# Fitting a nanobody to a beetle SH3 domain-binding glutamic acid-rich-like protein

A surface that mixes exposed hydrophobic side chains with carboxylates poses an awkward problem: a binder has to cover the greasy parts without stripping water from charges it cannot pair. This site, on the SH3 domain-binding glutamic acid-rich-like protein of Tenebrionidae, spread that mixture over helices, a strand and several loops. Every structure and binding outcome described here was computed, and none was measured.

Target: MVVKVYISRTSGDMEIKSRQQAVLQILDSKKIIHEVIDIAEEDNKEQKEFMQKNATSIGATAMEPNPVHSLPPQIFNDGEYCGDYDEFEMANENKDLDRFLKLVPEEVEIHTSTAEMKISSNQQEEINDT

Starting nanobody: QVQLVESGGGLVQPGGSLRLSCAASGRTFLYRSINWVRQPPGKGLEWVSGINPSGRKTVYADSVEGRFTIIRDNDKKMVYLQMTSLKTEDTAVYYCAKDVKYDEDGEVIIDSEGQGTQVTVSS

Modelled complex:
């Protein structure tokens, strides 16, 4: 389980550079282990193609208002897409970055806030004595 | 776990209006981009519109730009598609989805859990 941040160090777009820096600074400050993949490097051509195929964000910049491919930075956990800068920023602001990064399984807490669910589950814990 | 349920479809005349609703459950909705995708009769899926988590960035397919408006209400966990100036070519089953992917042929793929909502535009 490795958080991977796809970036482009040679981007001429200052918005992309600012977004990449913000993501990496937040991950560093929270001591979240991650790997950085620079899609501009020739040795990372396969990783660039992976990002372009599997990242589905709608982000844009003033310089690229209708991008052909999802723009960096793009965040993955191994092969699973987490999101782009906008989604990362919002998850961080909502103090839910671990779930966004898939470091905590989303399905672990299916305790919906419906009152009837809490009442109906009083006969057992979902843990089941594991 | 984010579940998305579509509603609000119906039969309308050309030039009419409808508002589709997408009701979300699950905590992660708040930081997901949400998309509307449609399937016209006998055709594959077609991407329609998307909205980022804050709601400040919206994007539209050329065929609907200026006629459709995507809106989200994060407090109510709702996404809406306000459709106006409807045309017969807008007839389709509409789905909302958090992830939109494209296969090798460029066809749209979604991980939809809802049945969609039918919009029929007919005179």
């Amino acid at each position: 389980m490795v958080v991977k941040v796809y970036i482009s160090r040679t981007s001429g777009d200052m918005e992309i550079k600012s977004r990449q820096q913000a993501v990496l600074q937040i991950l560093d400050s929270k001591k979240i282990i991650h790997e950085v993949i620079d899609i501009a490097e020739e040795d990372n051509k396969e990783q660039k193609e992976f990002m372009q195929k599997n990242a589905t964000s709608i982000g844009a910049t003033a310089m690229e208002p209708n991008p052909v491919h999802s723009l960096p930075p793009q965040i993955f956990n191994d092969g699973e897409y987490c999101g782009d800068y906008d989604e990362f920023e919002m998850a961080n602001e909502n103090k839910d970055l671990d779930r966004f990064l898939k470091l905590v399984p989303e399905e672990v807490e299916i305790h919906t806030s419906t009152a009837e669910m809490k009442i109906s589950s009083n006969q057992q814990e979902e843990i089941n004595d594991t | 776990q984010v579940q998305l349920v579509e509603s609000g479809g119906g039969l309308v005349q050309p030039g009419g209006s409808l508002r589709l609703s997408c009701a979300a459950s699950g905590r992660t909705f708040l930081y997901r981009s949400i998309n509307w995708v449609r399937q016209p009769p006998g055709k594959g899926l077609e991407w329609v519109s998307g909205i980022n988590p804050s709601g400040r960035k919206t994007v539209y397919a050329d065929s609907v730009e200026g006629r459709f408006t995507i809106i989200r209400d994060n407090d109510k966990k709702m996404v809406y598609l306000q459709m106006t100036s409807l045309k017969t070519e807008d007839t389709a089953v509409y789905y909302c989805a958090k992830d939109v992917k494209y296969d090798e042929d460029g066809e749209v793929i979604i991980d939809s859990e809802g049945q969609g909502t039918q919009v029929t535009v007919s005179s």

Numbering is sequential along each chain and follows no antibody scheme. In the starting model, binder Tyr31 and Pro53 lay against the target's helical face, while binder Ser33 and Val59 met target loop residue Ile58. Each trial made swaps in the working design, the best nanobody up to that point, and was compared with it.

## Trial 1: p.Tyr31Phe/p.Asn52Phe

Binder Tyr31 rested on target Met90, Ala91, Asp96 and Phe100 and hydrogen-bonded to that aspartate, while binder Asn52 grazed target Ile58 and Asp86. The prediction for the two phenylalanines: a worse binder.

No reliable pose emerged. Losing the tyrosine hydroxyl may have deprived target Asp96 of a partner, but the added bulk at position 52 could equally have been responsible.

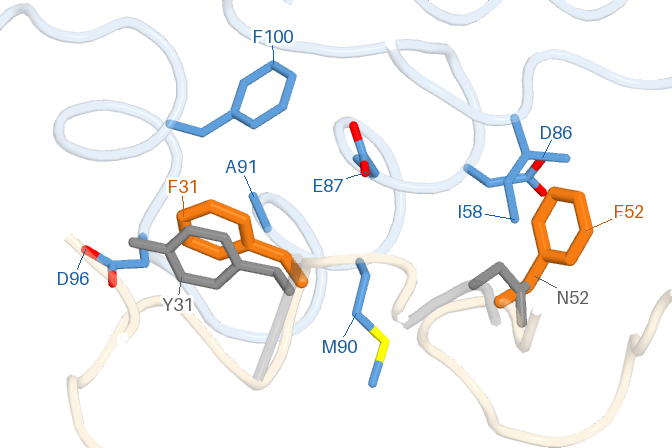
The p.Tyr31Phe/p.Asn52Phe swaps, with old side chains in gray, new ones in orange, and target residues including Ile58, Met90 and Asp96 in blue. Each close-up shows one of several predicted models, with close polar atoms joined by dashes; the text goes by what most predictions agree on, which may be fewer bonds.

## Trial 2: p.Arg27Asn/p.Ile51Val

Binder Arg27 formed a salt bridge with target Asp96, though close to the positive target Arg99, and binder Ile51 brushed target Ile58. The model said these swaps weakened the interface.

The variant could not be placed with confidence. Short, neutral asparagine cannot keep a salt bridge, a plausible cost that was not separated from the valine's effect.

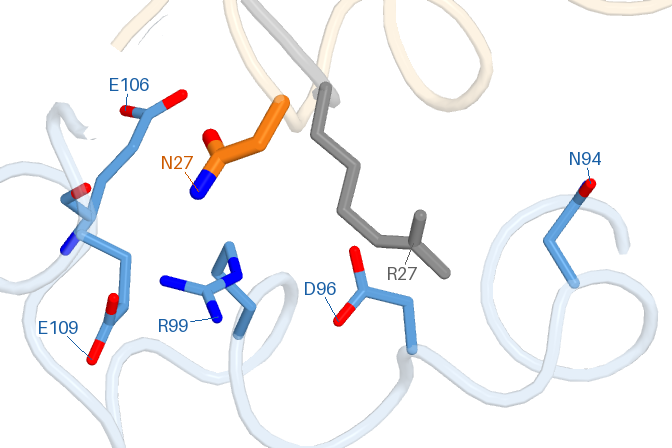
The p.Arg27Asn swap, laid onto the earlier design's pose, with target Asp96, Arg99 and Glu106.

## Trial 3: p.Arg32Pro/p.Lys101Arg

Binder Arg32 only just reached target Cys82 and Glu87, and binder Lys101 leaned on target Thr56. Following these swaps, the target was predicted to be bound far worse than by the working design.

There was no dependable pose to inspect. Proline restricts the backbone and removes an amide hydrogen, so it may have distorted the loop carrying binder Tyr31 and Ser33, although the arginine could have contributed.

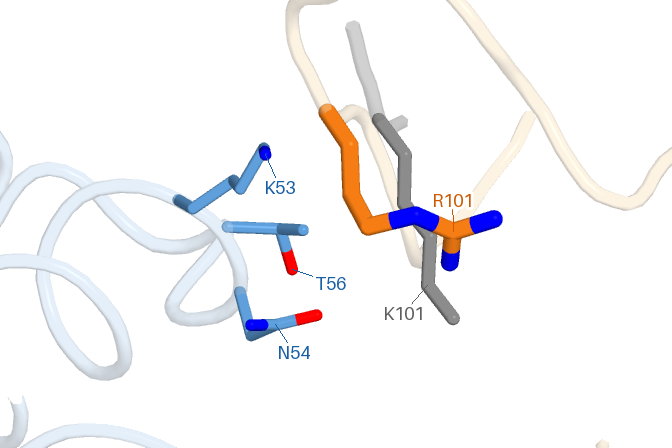
The p.Lys101Arg swap with target Lys53, Asn54 and Thr56.

## Trial 4: p.Ser33Ala/p.Ser54Asn

Binder Ser33 sat against target Ile58 and made a backbone hydrogen bond to target Glu87, while binder Ser54 skimmed target Met90. What happened to predicted binding was that it went down.

The pose was uncertain. Alanine could in principle keep the backbone bond, so the missing hydroxyl or the larger residue at 54 may have mattered.

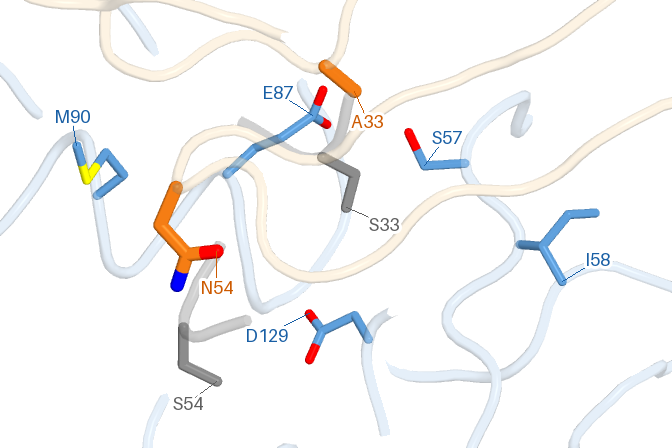
The p.Ser33Ala/p.Ser54Asn swaps with target Ile58, Glu87 and Met90.

## Trial 5: p.Thr28His/p.Ser54Tyr

Binder Thr28 lay against target Glu106 and hydrogen-bonded to it, whereas binder Ser54 hardly met target Met90. With these swaps, the modelled nanobody appeared to bind less tightly.

In a shifted pose, binder His28 made only glancing contacts and binder Tyr54 settled on target Asp86. Some packing was gained elsewhere, but binder Tyr31 left target Phe100 and binder Pro53 left target Met90. The gains probably did not repay those losses and the missing hydrogen bond.

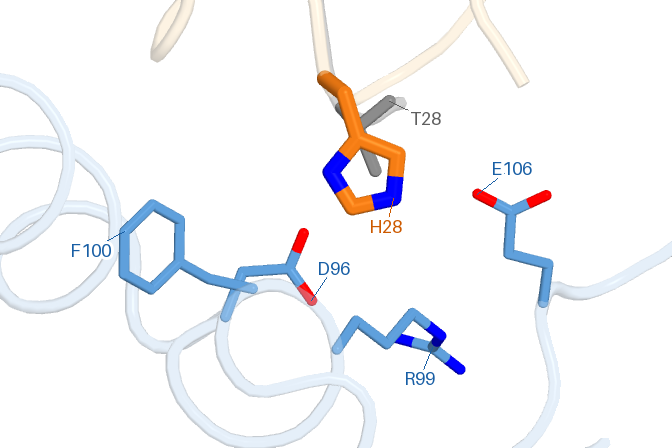
The p.Thr28His swap with target Asp96, Arg99, Phe100 and Glu106.

## Trial 6: p.Tyr31Ile/p.Asn35Val

Binder Tyr31 covered the target's Met90, Ala91 and Phe100 patch while bonding to target Asp96, and binder Asn35 lightly touched target Ile58. Per the model, binding moved sharply downward from the working design.

No trustworthy pose was found. Isoleucine lacks both ring and hydroxyl, which would fit a larger loss than with phenylalanine, but each came with a second swap.

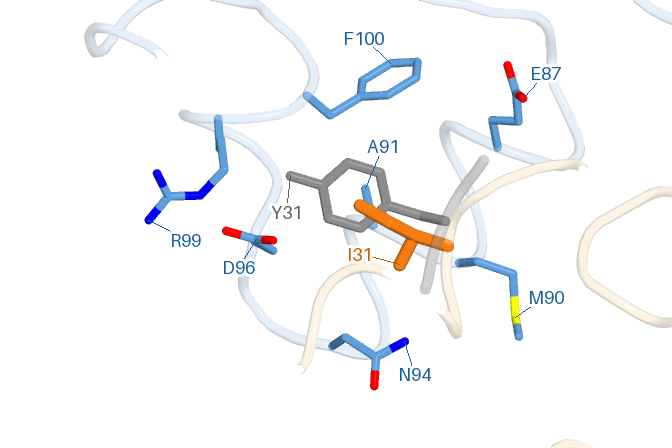
The p.Tyr31Ile swap with target Met90, Ala91, Asp96 and Phe100.

## Trial 7: p.Arg32Lys

Binder Arg32 made only marginal contact with target Cys82 and Glu87. The computed verdict on lysine: a better binder, which became the working design.

Binder Lys32 hydrogen-bonded to the backbone of target Cys82 and lay along target Glu87, forming a salt bridge. Elsewhere, binder Val2 gained a backbone bond to target Glu106 and binder Lys101 left target Thr56. With charge unchanged, the gain probably came from geometry, a compact ammonium group fitting between strand and helix better than a broad guanidinium.

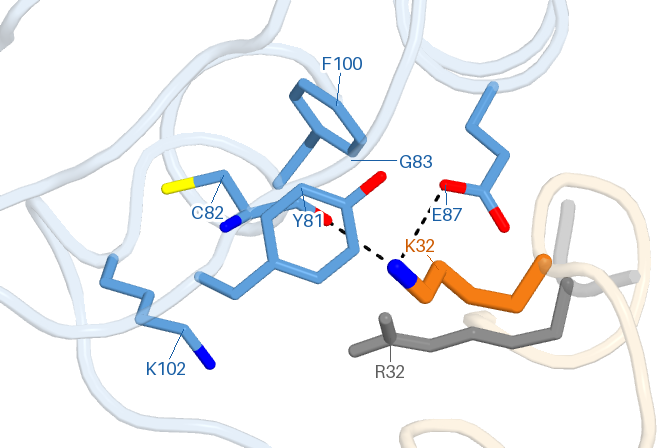
The p.Arg32Lys swap with target Tyr81, Cys82, Gly83 and Glu87.

## Trial 8: p.Lys57Arg/p.Asp99Asn

Binder Lys57 hydrogen-bonded to the backbone of target Pro65, and binder Asp99 rested on target Tyr81. The model said the pair strengthened the interface, and both were carried forward.

As the pose adjusted, binder Arg57 bonded to the backbones of target Ile58 and Pro65 and lay along target Ile58, Gly59 and Ala60. Binder Asn99 scarcely reached target Tyr81. Arginine's ability to bridge several carbonyls is the likelier explanation, though neither swap was tested alone.

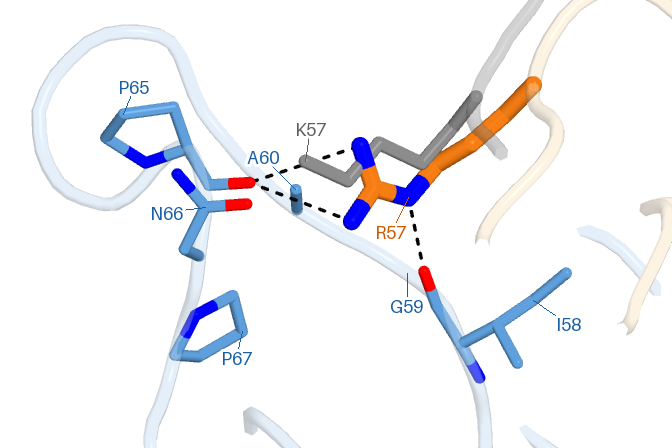
The p.Lys57Arg swap with target Ile58, Gly59, Ala60 and Pro65.

## Trial 9: p.Ser33His

Binder Ser33 now hydrogen-bonded to target Glu87 through both backbone and side chain. Following the swap, the target was expected to be bound about as well as by the working design, so serine stayed.

Binder His33 kept the backbone bond, bonded to target Asp84 and pressed against target Ile58, Asp84 and Glu87. The pose moved, and binder Tyr102 came off target Thr56. Gains and losses seemed to cancel.

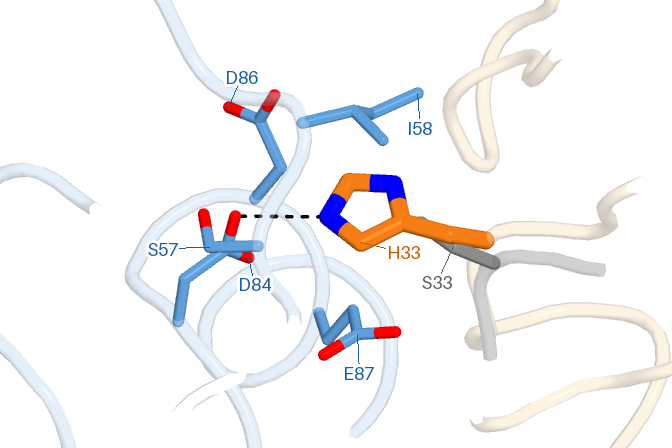
The p.Ser33His swap with target Ile58, Asp84 and Glu87.

## Trial 10: p.Ile51Leu/p.Tyr102Thr

Binder Ile51 grazed target Ile58, and binder Tyr102 lay on target Thr56. Predicted binding with these swaps went down steeply.

Binder Leu51 remained peripheral, and binder Thr102 had no lasting contact. The nanobody shifted and gained some contacts, but its Arg57 lost both bonds to the target backbone and approached the positive target Arg19. The aromatic ring may have helped set the docking angle, although the leucine could also have disturbed it.

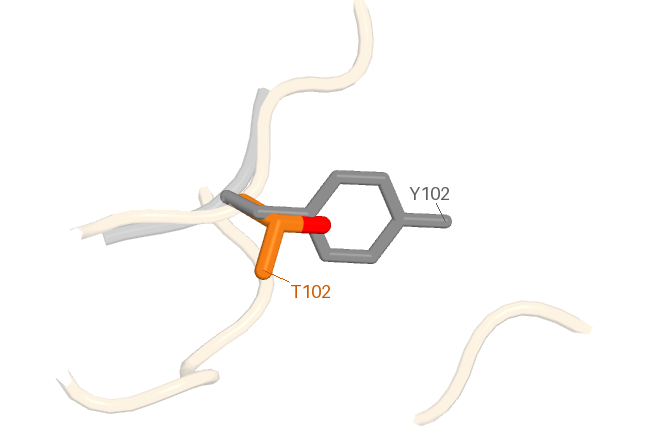
The p.Tyr102Thr swap, with the old binder laid onto the new pose and no target residue near enough to draw.

## Trial 11: p.Glu104Gly

Binder Glu104 was only faintly in touch with target Lys53. With glycine, the modelled nanobody appeared to bind about as tightly, and the swap was not kept.

The pose shifted, and binder Gly104 made no persistent contact. The glutamate had probably contributed little.

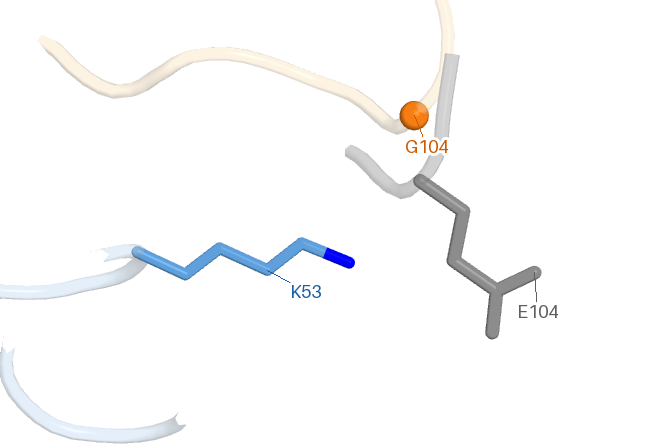
The p.Glu104Gly swap with target Lys53.

## Trial 12: p.Arg56Asp/p.Glu104Asp

Binder Arg56 had no stable partner on the target, and binder Glu104 just brushed target Lys53. Per the model, binding moved upward, and both swaps entered the working design.

In an adjusted pose, binder Asp104 formed a salt bridge with target Lys53, and binder Lys101 met target Asn54. The shorter acid may have positioned its carboxylate better. Binder Asp56 still had no regular contact, but its charge reversal could have acted at a distance, so the credit cannot be divided.

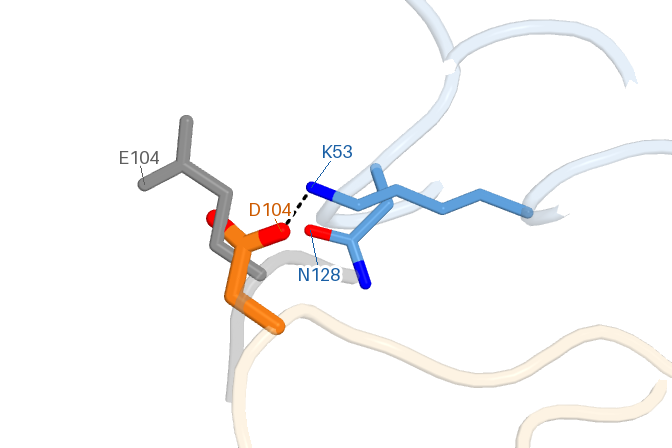
The p.Glu104Asp swap with target Lys53 and Asn128.

## Trial 13: p.Ser33His

In the updated working design, binder Ser33 still held target Glu87 through backbone and hydroxyl. The prediction for histidine here: a far worse binder.

Binder His33 again bonded to target Asp84 and kept its backbone bond, but now pressed on target Asp86 instead of Ile58. As the pose shifted, binder Gln3 lost its bond to target Glu106 and binder Tyr31 left target Phe100. Binder Arg57 lost its bond to target Ile58 and neared target Arg19. A swap tolerated earlier seemed, in this background, to lever other contacts apart.

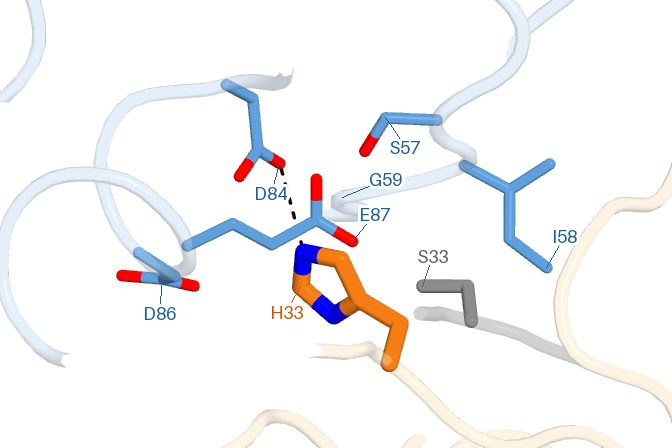
The p.Ser33His swap with target Asp84, Asp86 and Glu87.

## Trial 14: p.Leu30Ile/p.Ser33His

Binder Leu30 skimmed target Met90, and binder Ser33 bonded to target Glu87. The model said this combination weakened the interface.

Binder Ile30 stayed marginal, while binder His33 lay against target Ile58, Asp84, Asp86 and Glu87. In the shifted pose, binder Tyr31 traded target Phe100 for Asn94, and binder Tyr102 left target Thr56. Histidine's bulk may again have displaced the nanobody; the contacts do not clearly explain the milder loss.

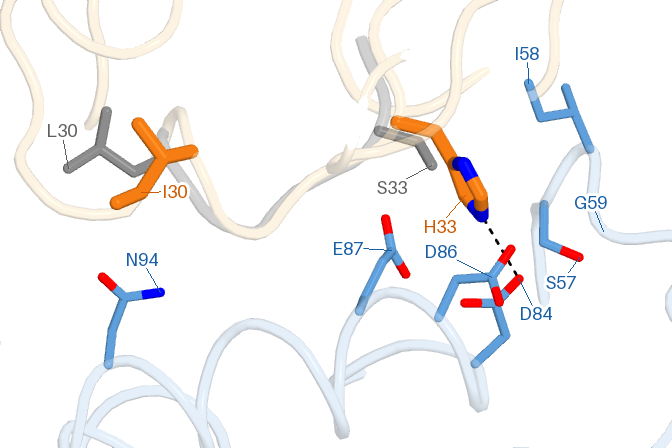
The p.Leu30Ile/p.Ser33His swaps with target Ile58, Asp84, Glu87 and Asn94.

## Trial 15: p.Asp103Arg

Binder Asp103 had no consistent contact with the target. Following the swap, the target was predicted to be bound worse than by the working design.

Binder Arg103 found no partner either, yet the pose moved. Binder Val100 and Tyr102 lost their hold on target Thr56, and binder Gln3 its bond to target Glu106. The effect was presumably indirect, through loop shape or overall charge.

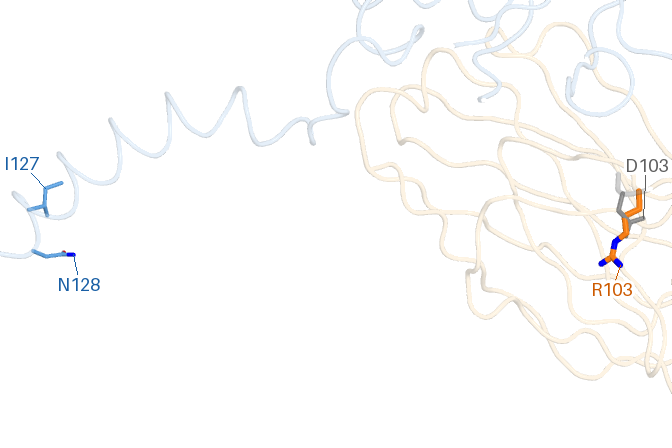
The p.Asp103Arg swap with target Ile127 and Asn128.

## Trial 16: p.Leu30Ile/p.Lys32His

Binder Leu30 lightly touched target Met90, while binder Lys32 linked the target's Cys82 backbone and Glu87 carboxylate. What happened to computed binding was that it stayed about level, and neither swap was adopted.

Binder His32 hydrogen-bonded to target Glu87 and leaned on target Phe100, which binder Tyr31 had left in the shifted pose. Binder Ile30 remained peripheral. The ring's contacts may have offset the lost salt bridge and strand bond.

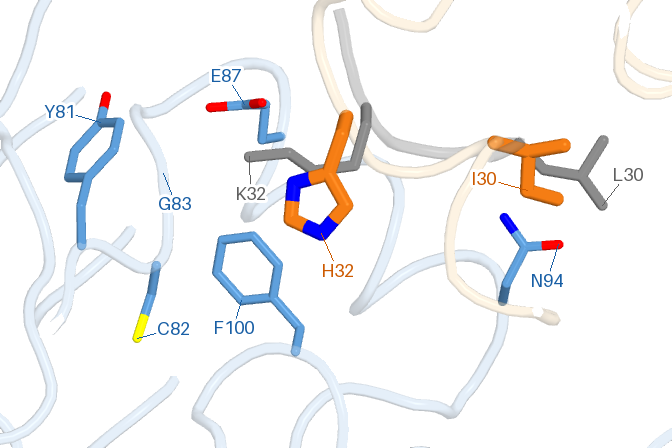
The p.Leu30Ile/p.Lys32His swaps with target Cys82, Glu87, Asn94 and Phe100.

## Trial 17: p.Asn35His

Binder Asn35 made only passing contact with target Ile58. With histidine, the nanobody appeared in the model to bind about as tightly, so the working design stood.

The pose shifted, but binder His35 merely grazed target Thr56 and Ile58, probably too lightly to matter.

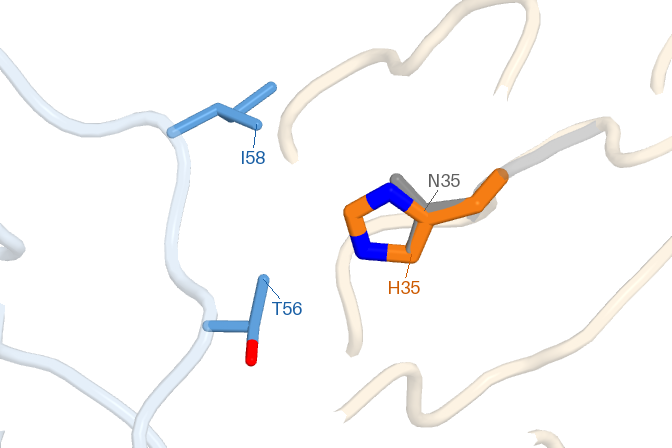
The p.Asn35His swap, with the old binder laid onto the new pose, beside target Thr56 and Ile58.

## The final design: p.Arg32Lys/p.Arg56Asp/p.Lys57Arg/p.Asp99Asn/p.Glu104Asp

The best design came from trial 12 and included the swaps from trials 7 and 8. It was predicted to bind far better than the starting nanobody, with a confidently modelled interface.

Final nanobody: QVQLVESGGGLVQPGGSLRLSCAASGRTFLYKSINWVRQPPGKGLEWVSGINPSGDRTVYADSVEGRFTIIRDNDKKMVYLQMTSLKTEDTAVYYCAKNVKYDDDGEVIIDSEGQGTQVTVSS

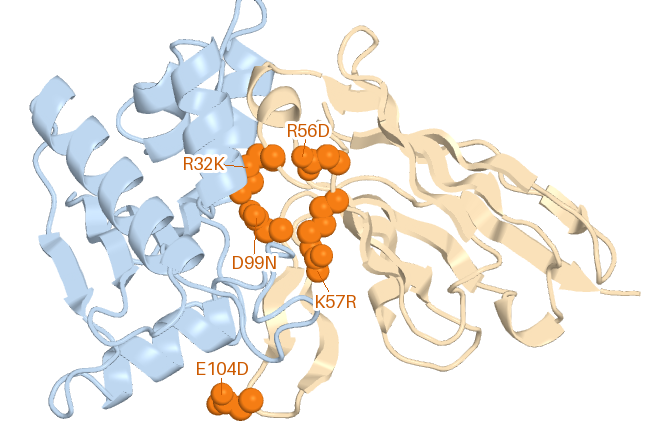
The whole final complex, with the target in pale blue, the binder in pale orange and side chains that differ from the start as orange spheres.

## What this target wants from a binder

On the helical face, the predictions favored tyrosine at binder position 31, covering target Met90, Ala91 and Phe100 while bonding to target Asp96. Binder Arg27 paired with the same aspartate, binder Thr28 bonded to target Glu106, and binder Pro53, never varied, supplied packing. Target Glu87 was best served by a small serine at binder position 33 and lysine at 32, the only gain traced to a single swap. Histidine at 32 was tolerated alongside p.Leu30Ile.

Along the target's loops, the favored designs had arginine at binder position 57 to meet backbone carbonyls and tyrosine at 102 against target Thr56. Aspartate at binder position 104 paired with target Lys53. Each of these preferences rested on paired swaps.

The predictions argued against variants that replaced binder Tyr31 or Tyr102, put proline at 32 or placed arginine at 103, and histidine at 33 was neutral at best. Extra local contacts were not enough when established ones slipped elsewhere. The favored designs differed from the start mostly by modest changes in side-chain length and shape that brought an existing charge onto a suitable partner.